# A two-helix minibinder for a bacterial nucleoside diphosphate kinase

The binder covers a surface of bacterial nucleoside diphosphate kinase formed by the C-terminal helix, the tail that follows it, nearby loops and an adjacent polar helix. It is a 64-residue minibinder with two helices joined by a short loop.

Target sequence: MQEYAKVTFNPDLEQTLVLIKPDALKLSLTGYILSQFSEFHTQLRFAGMKVVHVTRQLAETHYAEHRGRPYFPMLIDYIMGRIHYKDLPRRRRVIAIVYCGPNAVRRIREIAGPTNPHEAREQRPGSIRALGTVVPILDAEGRIIGERYDNLVHASDSPEAAEREIKLWFKPNDIMPFMRIFPITVCERLYYLRGNQIQNNYEPGSICLLAPGDIAWESDLKLLEAIQKGEEPPEKVWIVAAKYLINEATQPLEE

Starting binder sequence: MVEKTKKRLDRYLSRIDQFKSIVEAVIAKGNRSRELMSTLESAEEIEKTLIEEFDEKYGPEARQ

Predicted starting complex, target first:
Amino acid sequence: MQEYAKVTFNPDLEQTLVLIKPDALKLSLTGYILSQFSEFHTQLRFAGMKVVHVTRQLAETHYAEHRGRPYFPMLIDYIMGRIHYKDLPRRRRVIAIVYCGPNAVRRIREIAGPTNPHEAREQRPGSIRALGTVVPILDAEGRIIGERYDNLVHASDSPEAAEREIKLWFKPNDIMPFMRIFPITVCERLYYLRGNQIQNNYEPGSICLLAPGDIAWESDLKLLEAIQKGEEPPEKVWIVAAKYLINEATQPLEE
Amino acid sequence: MVEKTKKRLDRYLSRIDQFKSIVEAVIAKGNRSRELMSTLESAEEIEKTLIEEFDEKYGPEARQ
């Protein structure tokens, strides 16, 4: 697509990711939250929506920047639903939504409010996160060692974060074709995973990751090819493999 | 109805098992990267979830 055509048709193409998190679902706040993001008030349209069972791989990849922090294990348990639905594993889910429109990242963040619920109540009392809770984190001896923000929603921090997060949580086919804003590729070759290597031919002990006709994010396919060429570490294969093999299997068994 | 759902369940379980075998072979060679380990755990959880979803609706005997 030519650059000038992009400007004349939709000069403010931007998308952002929203997650409605398990604490919000536990509190039955889904309808309230969706109403705060309504198209009438925001001029934003959602481009994709799905209910997601959050695997550990997905959670840790989403929050990779927080790896090594003392609160990281709790953050992972939170988004996986293991805190609010501890004894109800079949209820562990989030609602993932892609919003599209002018200044989508900023507009959604403003409605969500500050990450810390105490700050949200003080600075933006009408924001979604003003309804959240700050929960102390305790060590084995009962001492407070930190805080968990049960803050109801996730909202991408920047357009760059939004692109990474949307590509992580959504495959191209999870978004309406005319509302996809990131490059896709229709695969022309077979990509087999064997060990941590990518091959274009079947061998015993391999699994087909992508086949001709499959639609993938262009960045995912380029990464697989870079791994084949030795230009990227083979360890990066697992993020792509999980997206196209494991996360595929989280769809309902019945249609 | 049950037969179509069972065939889809069996397909997903077969692919997950193949993937787990690949991951386990890499672990056996000494690679224990964080991405690899979280991926293995995720595959195991999905497998369990699919079985539990099917069994709740149709009973475990329907898988045989």

All structures here are computed, and every effect on binding is judged from the predicted interface rather than measured.

At the outset, binder Phe19, Ile22, Val23 and Val26 in helix 1 cover a hydrophobic patch that includes target Leu193, Ile207, Trp238 and Leu245. Helix 2 runs past target His53, Thr55 and Arg56, and both helices meet target Leu253 in the tail.

Each step makes replacements in the template, meaning the best design so far. Target residues are marked as such, and all others belong to the binder.

## Step 1: R8K/T49M

Arg8 in helix 1 hydrogen-bonds to the backbone of target Leu253 and forms a salt bridge with target Glu255. Thr49 in helix 2 only grazes target His53.

The modelled interaction gets stronger, and this variant becomes the template. Lys8 rests on target Leu253 and bonds to the backbone of target Pro252, while Met49 lies against target His53. The longer, flexible methionine probably covers the ring better, although either replacement could account for the gain.

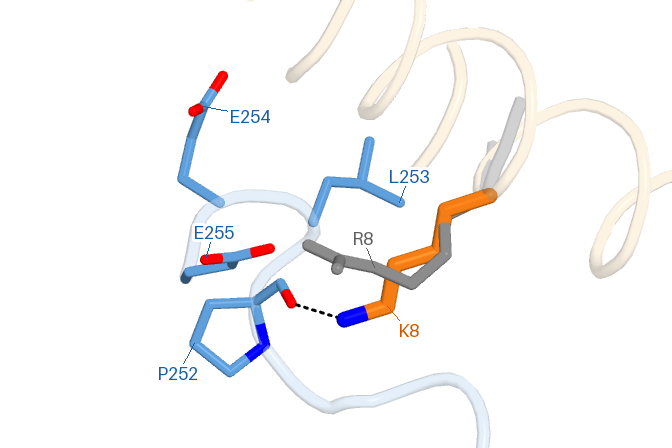
R8K near target Pro252, Leu253, Glu254 and Glu255, with the old side chain in gray, the new one in orange and target residues in blue. In every panel, a dashed line is a polar contact in that particular model; the text follows the consensus of the predictions, so the two can differ.

## Step 2: T5R/S38Y

Thr5, early in helix 1, touches target Leu253, and Ser38 in helix 2 sits against target Arg56 and Gln57.

The predicted effect is strongly negative, so the template stays. The variant cannot be placed reliably on the target. Both replacements put a large side chain where a small one already makes contact, so crowding is a plausible cause.

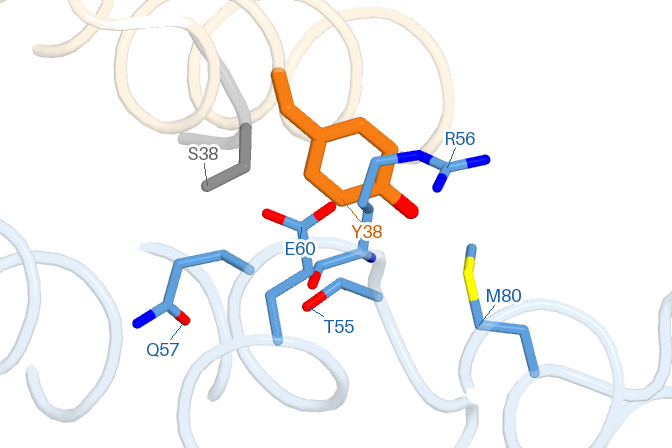
S38Y overlaid on the template's pose, near target Thr55, Arg56, Gln57 and Glu60.

## Step 3: V23A/E45R

Val23 in helix 1 contacts target Trp238, while Glu45 in helix 2 hydrogen-bonds to target His53.

This pair is expected to hurt badly and is dropped. No trustworthy binding arrangement emerges. Alanine may leave the tryptophan less covered, and arginine may disrupt the histidine bond while bringing positive charge toward target Arg56.

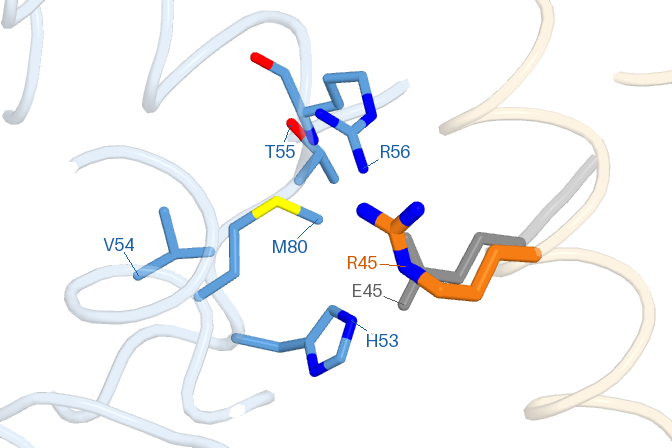
E45R superposed on the template's pose, beside target His53, Thr55 and Arg56.

## Step 4: E24L/S33D/E41D/I46T

Glu24 in helix 1 has no lasting target contact, and loop residue Ser33 brushes target Glu235. In helix 2, Glu41 forms a salt bridge with target Arg56, and Ile46 touches target Thr55 and Thr250.

The modelled interaction gets weaker, and none of these is kept. Leu24 makes no regular contact, Asp41 retains the salt bridge, and Thr46 shifts to target Ile246 and Ala249. Asp33 sits close to the like charge of target Glu235. That repulsion, or the smaller and more polar side chain at position 46, may outweigh a new salt bridge from Glu35 to target Arg67.

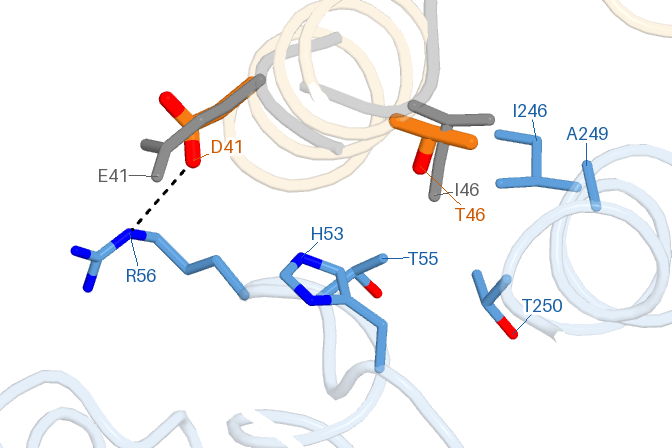
I46T and E41D among target Thr55, Arg56, Ile246, Ala249 and Thr250.

## Step 5: L36F/T39M

Leu36 and Thr39, near the start of helix 2, both lean on target Trp238.

The predicted effect is negative, leaving the template unchanged. The binder adopts another pose, with Phe36 on target Pro177 and Met39 on target Asp174 and Ile175. The space beside the tryptophan may be too tight for both larger side chains.

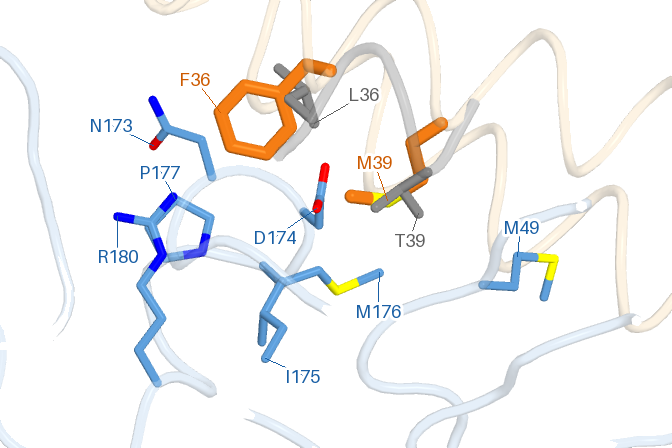
T39M and L36F near target Asp174, Ile175 and Pro177, with the old binder overlaid on the new pose.

## Step 6: Y12R/R34P

Tyr12 in helix 1 lies against target Ala249 and Leu253. Arg34, at the start of helix 2, forms a salt bridge with target Glu60.

Together these are expected to help, and both enter the template. Arg12 hydrogen-bonds to the backbone of target Gln251 and Pro252 while still touching target Leu253. Pro34 gives up the salt bridge and only skims target Glu60 and Arg67. The new bonds may steady the target's tail, and proline often suits a helix's first turn, but their contributions cannot be separated.

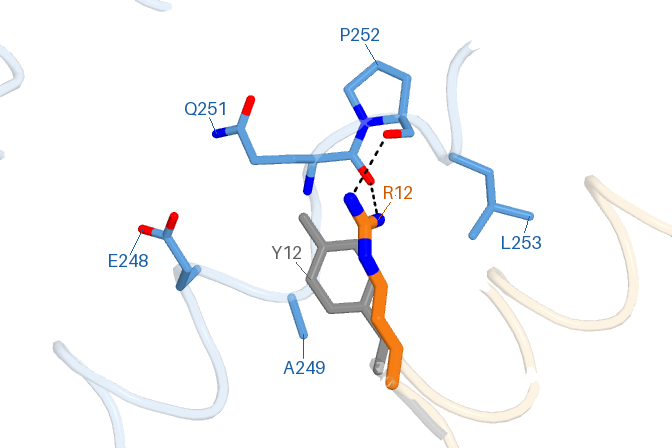
Y12R beside target Ala249, Gln251, Pro252 and Leu253.

## Step 7: R12E/E45Y

Arg12 bonds to the backbone of target Gln251 and Pro252, and Glu45 bonds to target His53.

The modelled interaction becomes much weaker, and the template stands. The binder has no dependable placement. Glutamate cannot donate hydrogen bonds to backbone carbonyls as arginine does, and tyrosine may fit poorly beside the histidine, so both helices could lose an anchor.

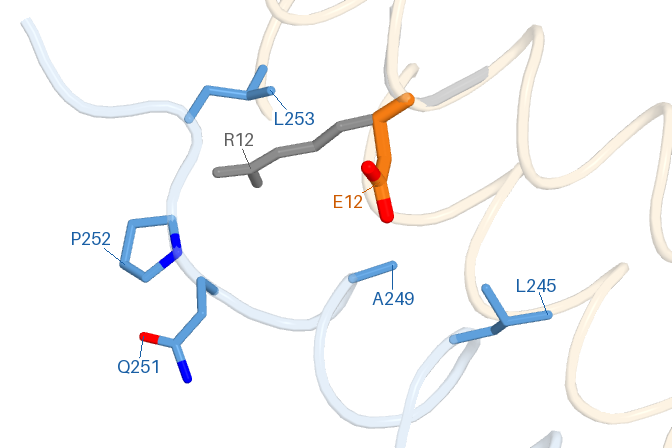
R12E overlaid on the template's pose, near target Ala249, Gln251, Pro252 and Leu253.

## Step 8: E35I/L50E

In helix 2, Glu35 lightly touches target Glu235 and Trp238, and Leu50 rests on target Leu253.

The predicted effect is roughly neutral, and the template is retained. The pose changes, however: Ile35 meets target Arg121, while Glu50 has no consistent partner. A charge at position 50 may disfavor the original packing around the target's leucine. The contacts do not explain why the two poses fare alike.

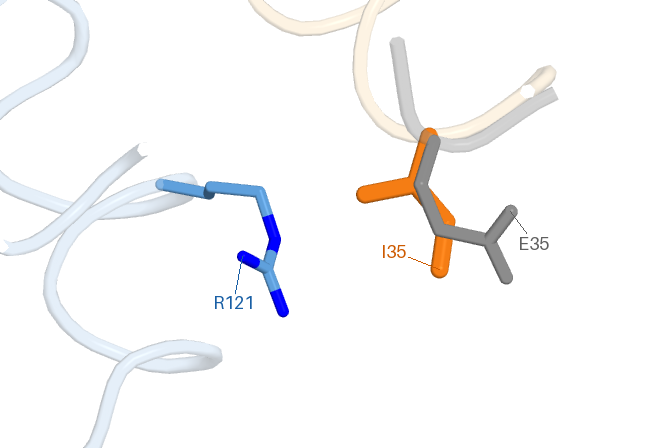
E35I beside target Arg121, with the old binder superposed on the new pose.

## Step 9: K8R/V23T/P34R/E35P

In the current template, Lys8 touches target Leu253 and bonds to its backbone, and Val23 contacts target Trp238. Pro34 skims target Glu60 and Arg67, and Glu35 grazes target Glu235 and Trp238.

This set is expected to hurt and is not carried forward. The binder sits differently, with Thr23 on target Leu131, Pro35 just reaching target Arg121, and neither arginine steadily engaged. A polar group in the hydrophobic patch, or a proline moved further into helix 2, could have unsettled the original pose.

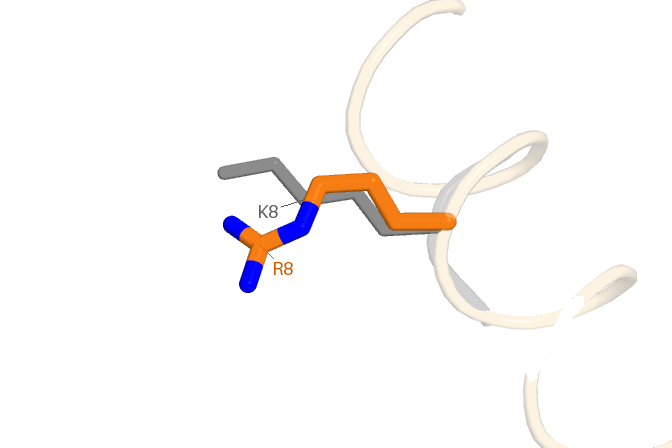
K8R with the old binder overlaid on the new pose and no target residue near enough to draw.

## Step 10: R12Y/S21P/E41D/E53K

Arg12 bonds to the backbone of the target's tail, while Ser21 in helix 1 has no regular partner. Glu41 pairs with target Arg56, and Glu53 in helix 2 hydrogen-bonds to the backbone of target Leu253.

The predicted effect is sharply negative, and the set is discarded. No reliable pose is available to show new contacts. Proline within helix 1 is a likely culprit because it interrupts helical hydrogen bonding, though the charge reversal at position 53 may also matter.

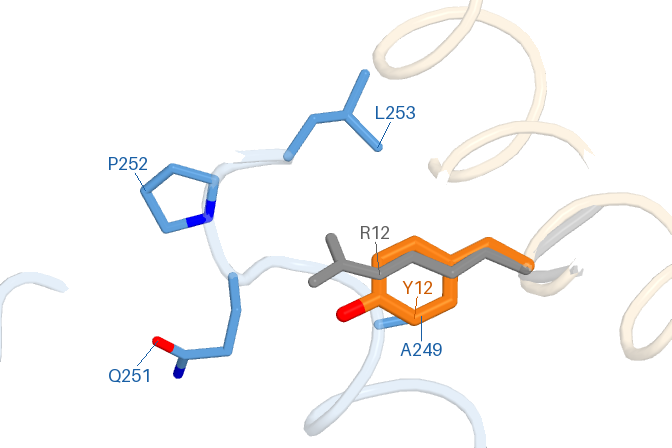
R12Y superposed on the template's pose, near target Ala249, Gln251, Pro252 and Leu253.

## Step 11: T5V/N31E

Thr5 contacts target Leu253, and Asn31 in the loop only just reaches target Asn196 and Glu235.

The modelled interaction strengthens, making this the new template. Val5 touches target Leu253 and Glu254, and Glu31 hydrogen-bonds to target Asn196 and Trp238. Elsewhere, Lys8 gains a salt bridge with target Glu255, Ser33 settles against target Glu235, and Pro34 against target Arg67. A nonpolar residue by the target's tail and a longer hydrogen-bond acceptor in the loop may secure opposite ends of the interface.

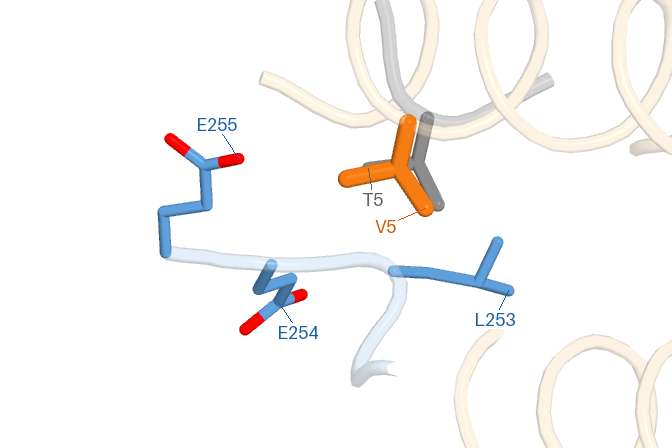
T5V next to target Leu253, Glu254 and Glu255.

## Step 12: R12Y/K29A

Arg12 bonds to the backbone of target Gln251 and Pro252. Lys29, at the end of helix 1, makes no persistent target contact.

These replacements are expected to hurt, so the template is kept. Tyr12 lies on target Ala249 and Leu253 without the backbone bonds, and Ala29 has no regular partner. Ile46 loses contact with target Ala249, while Thr39 gains contact with target Trp238. The missing hydrogen bonds may explain the decline, but an indirect effect of K29A cannot be excluded.

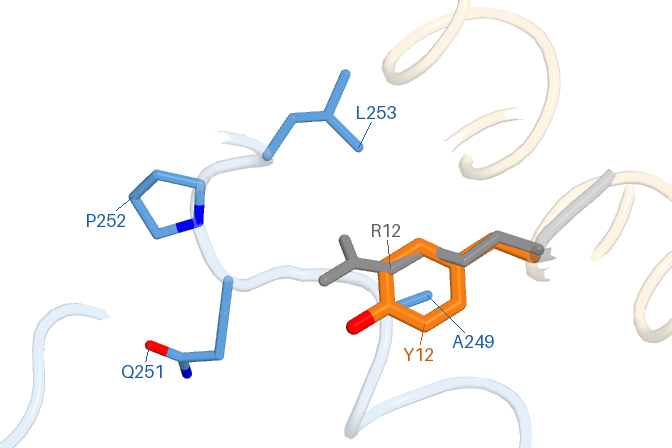
R12Y beside target Ala249, Gln251, Pro252 and Leu253.

## Step 13: E31D/S42T

Glu31 bonds to target Asn196 and Trp238. Ser42 in helix 2 touches target Thr55 and bonds to the backbone of target Arg56 and Gln57.

The modelled interaction weakens, and neither replacement is adopted. Asp31 loses the loop's bonds, probably because it is too short. Thr42 adds contact with target Ile246 and keeps the bond to target Gln57, but loses the one to target Arg56. Even conservative replacements can evidently upset hydrogen-bond geometry.

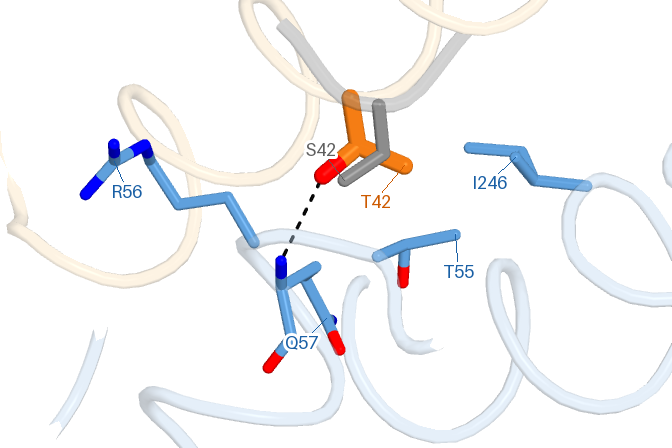
S42T among target Thr55, Arg56, Gln57 and Ile246.

## Step 14: I22T/E31F

Ile22 in helix 1 nestles among target Leu193, Gly195, Gly205, Ser206 and Ile207. Glu31 bonds to target Asn196 and Trp238.

A large negative effect is predicted, and the template remains. Thr22 touches only target Gly195, and Phe31 finds no stable partner. Val26, Ser33 and Pro34 also lose contacts, although Gln18 reaches target Ile207. Removing hydrophobic bulk and the loop's hydrogen bonds together appears to loosen this whole end of the binder.

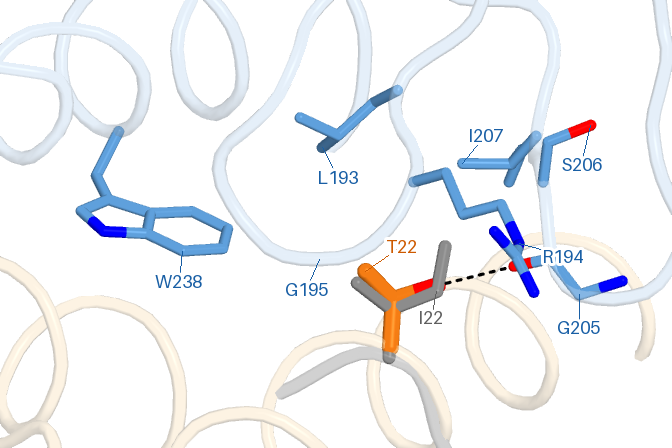
I22T near target Leu193, Gly195, Ser206, Ile207 and Trp238.

## Step 15: K8I/E56D

Lys8 touches target Leu253 and forms a salt bridge with target Glu255. Glu56, late in helix 2, pairs with target Arg90.

The modelled interaction is about the same, so the template does not change. Asp56 preserves its salt bridge, while Ile8 only brushes target Leu253. Val5, Arg12 and Tyr58 lose some contact with the target's tail, and Lys4 now reaches target Glu255. This edge seems tolerant, though the contacts do not fully explain why the losses cost so little.

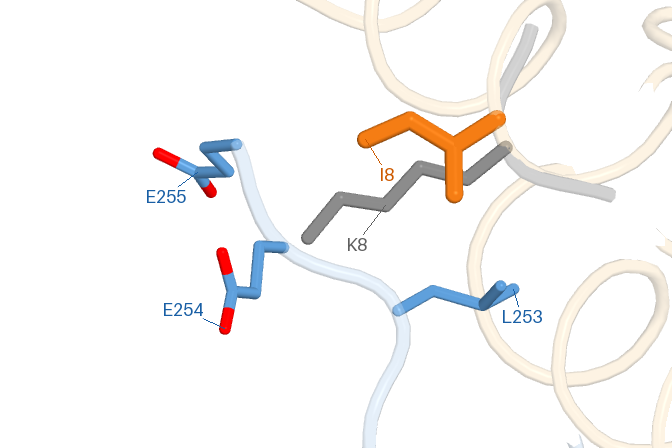
K8I next to target Leu253, Glu254 and Glu255.

## Step 16: E35K/E41S

Glu35 now lies against target Trp238 and Ile239, and Glu41 forms its salt bridge with target Arg56.

The pair is expected to hurt severely and is set aside. The binder's position becomes uncertain. Serine cannot make the salt bridge, and the added lysine may make helix 2 less compatible with a surface bearing target Arg56 and Arg67.

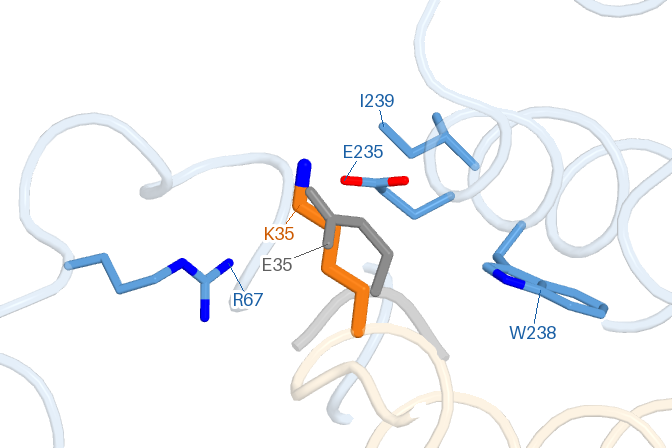
E35K overlaid on the template's pose, near target Arg67, Glu235, Trp238 and Ile239.

## Step 17: R12Y/E41D/A43L/K48Q

Arg12 bonds to the backbone of target Gln251 and Pro252, and Glu41 pairs with target Arg56. In helix 2, Ala43 scarcely reaches target Ile246, and Lys48 has no regular partner.

The predicted effect is positive, and the whole set enters the template. Tyr12 bonds to the backbone of target Glu248 and lies against target Glu248, Ala249 and Leu253. Asp41 keeps the salt bridge, Leu43 presses on target Ile246, and Gln48 stays unengaged. Ile22 also gains contact with target Trp238.

Leucine plausibly fills space that alanine leaves empty, and tyrosine makes a hydrogen bond it lacks in step 12. R12Y and E41D also occur in variants predicted to be weaker, so context probably matters, and no single replacement can take the credit.

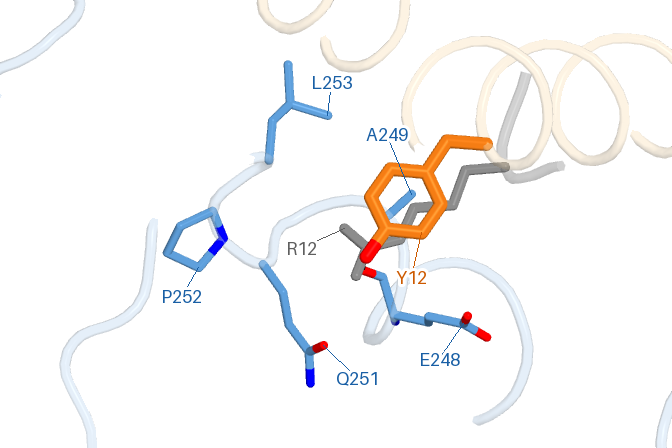
R12Y among target Glu248, Ala249, Gln251, Pro252 and Leu253.

## The resulting design

The best design is the one from step 17: MVEKVKKKLDRYLSRIDQFKSIVEAVIAKGERSPELMSTLDSLEEIEQMLIEEFDEKYGPEARQ

It carries T5V/R8K/N31E/R34P/E41D/A43L/K48Q/T49M, with position 12 back at its original tyrosine. Its interface is predicted with confidence, and the modelled interaction is much stronger than at the start.

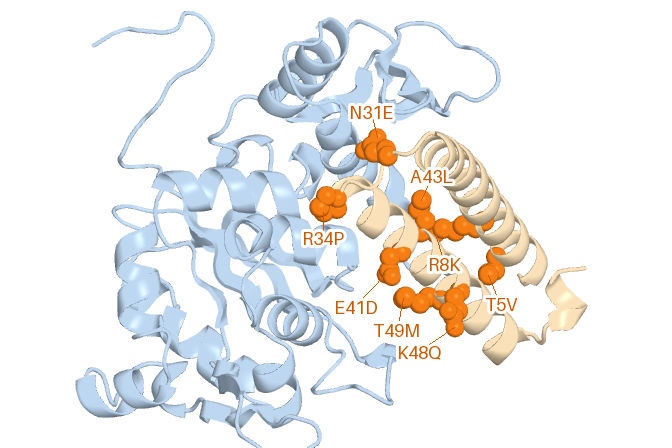
The whole final complex, with the target in pale blue, the binder in pale orange and side chains that differ from the start as orange spheres.

## What this target wants from a binder

The predictions favor a hydrophobic center. Phe19, Ile22, Val23, Val26 and Leu36 cover the patch around target Trp238, while Leu43 and Ile46 meet target Ile246. Val5, Leu9, Leu50 and Phe54 surround target Leu253, and Met49 lies on target His53.

Around that center, they favor polar side chains with suitable reach: glutamate at 31 for target Asn196 and Trp238, either acid at 41 for target Arg56, serine at 42 for the nearby target backbone, and glutamate at 45 for target His53. Position 12 accepts arginine or tyrosine, apparently best when it hydrogen-bonds to the target backbone. Proline fits at 34, and positions 8 and 56 allow some variation.

Because every step combines replacements, the cautions are inferences. The predictions disfavor designs with smaller or more polar residues at 22, 23 and 46, or much added bulk at 5, 36, 38 and 39. They also argue against an acid at 33 beside target Glu235, proline inside helix 1, and removing the acids that face target His53 and Arg56.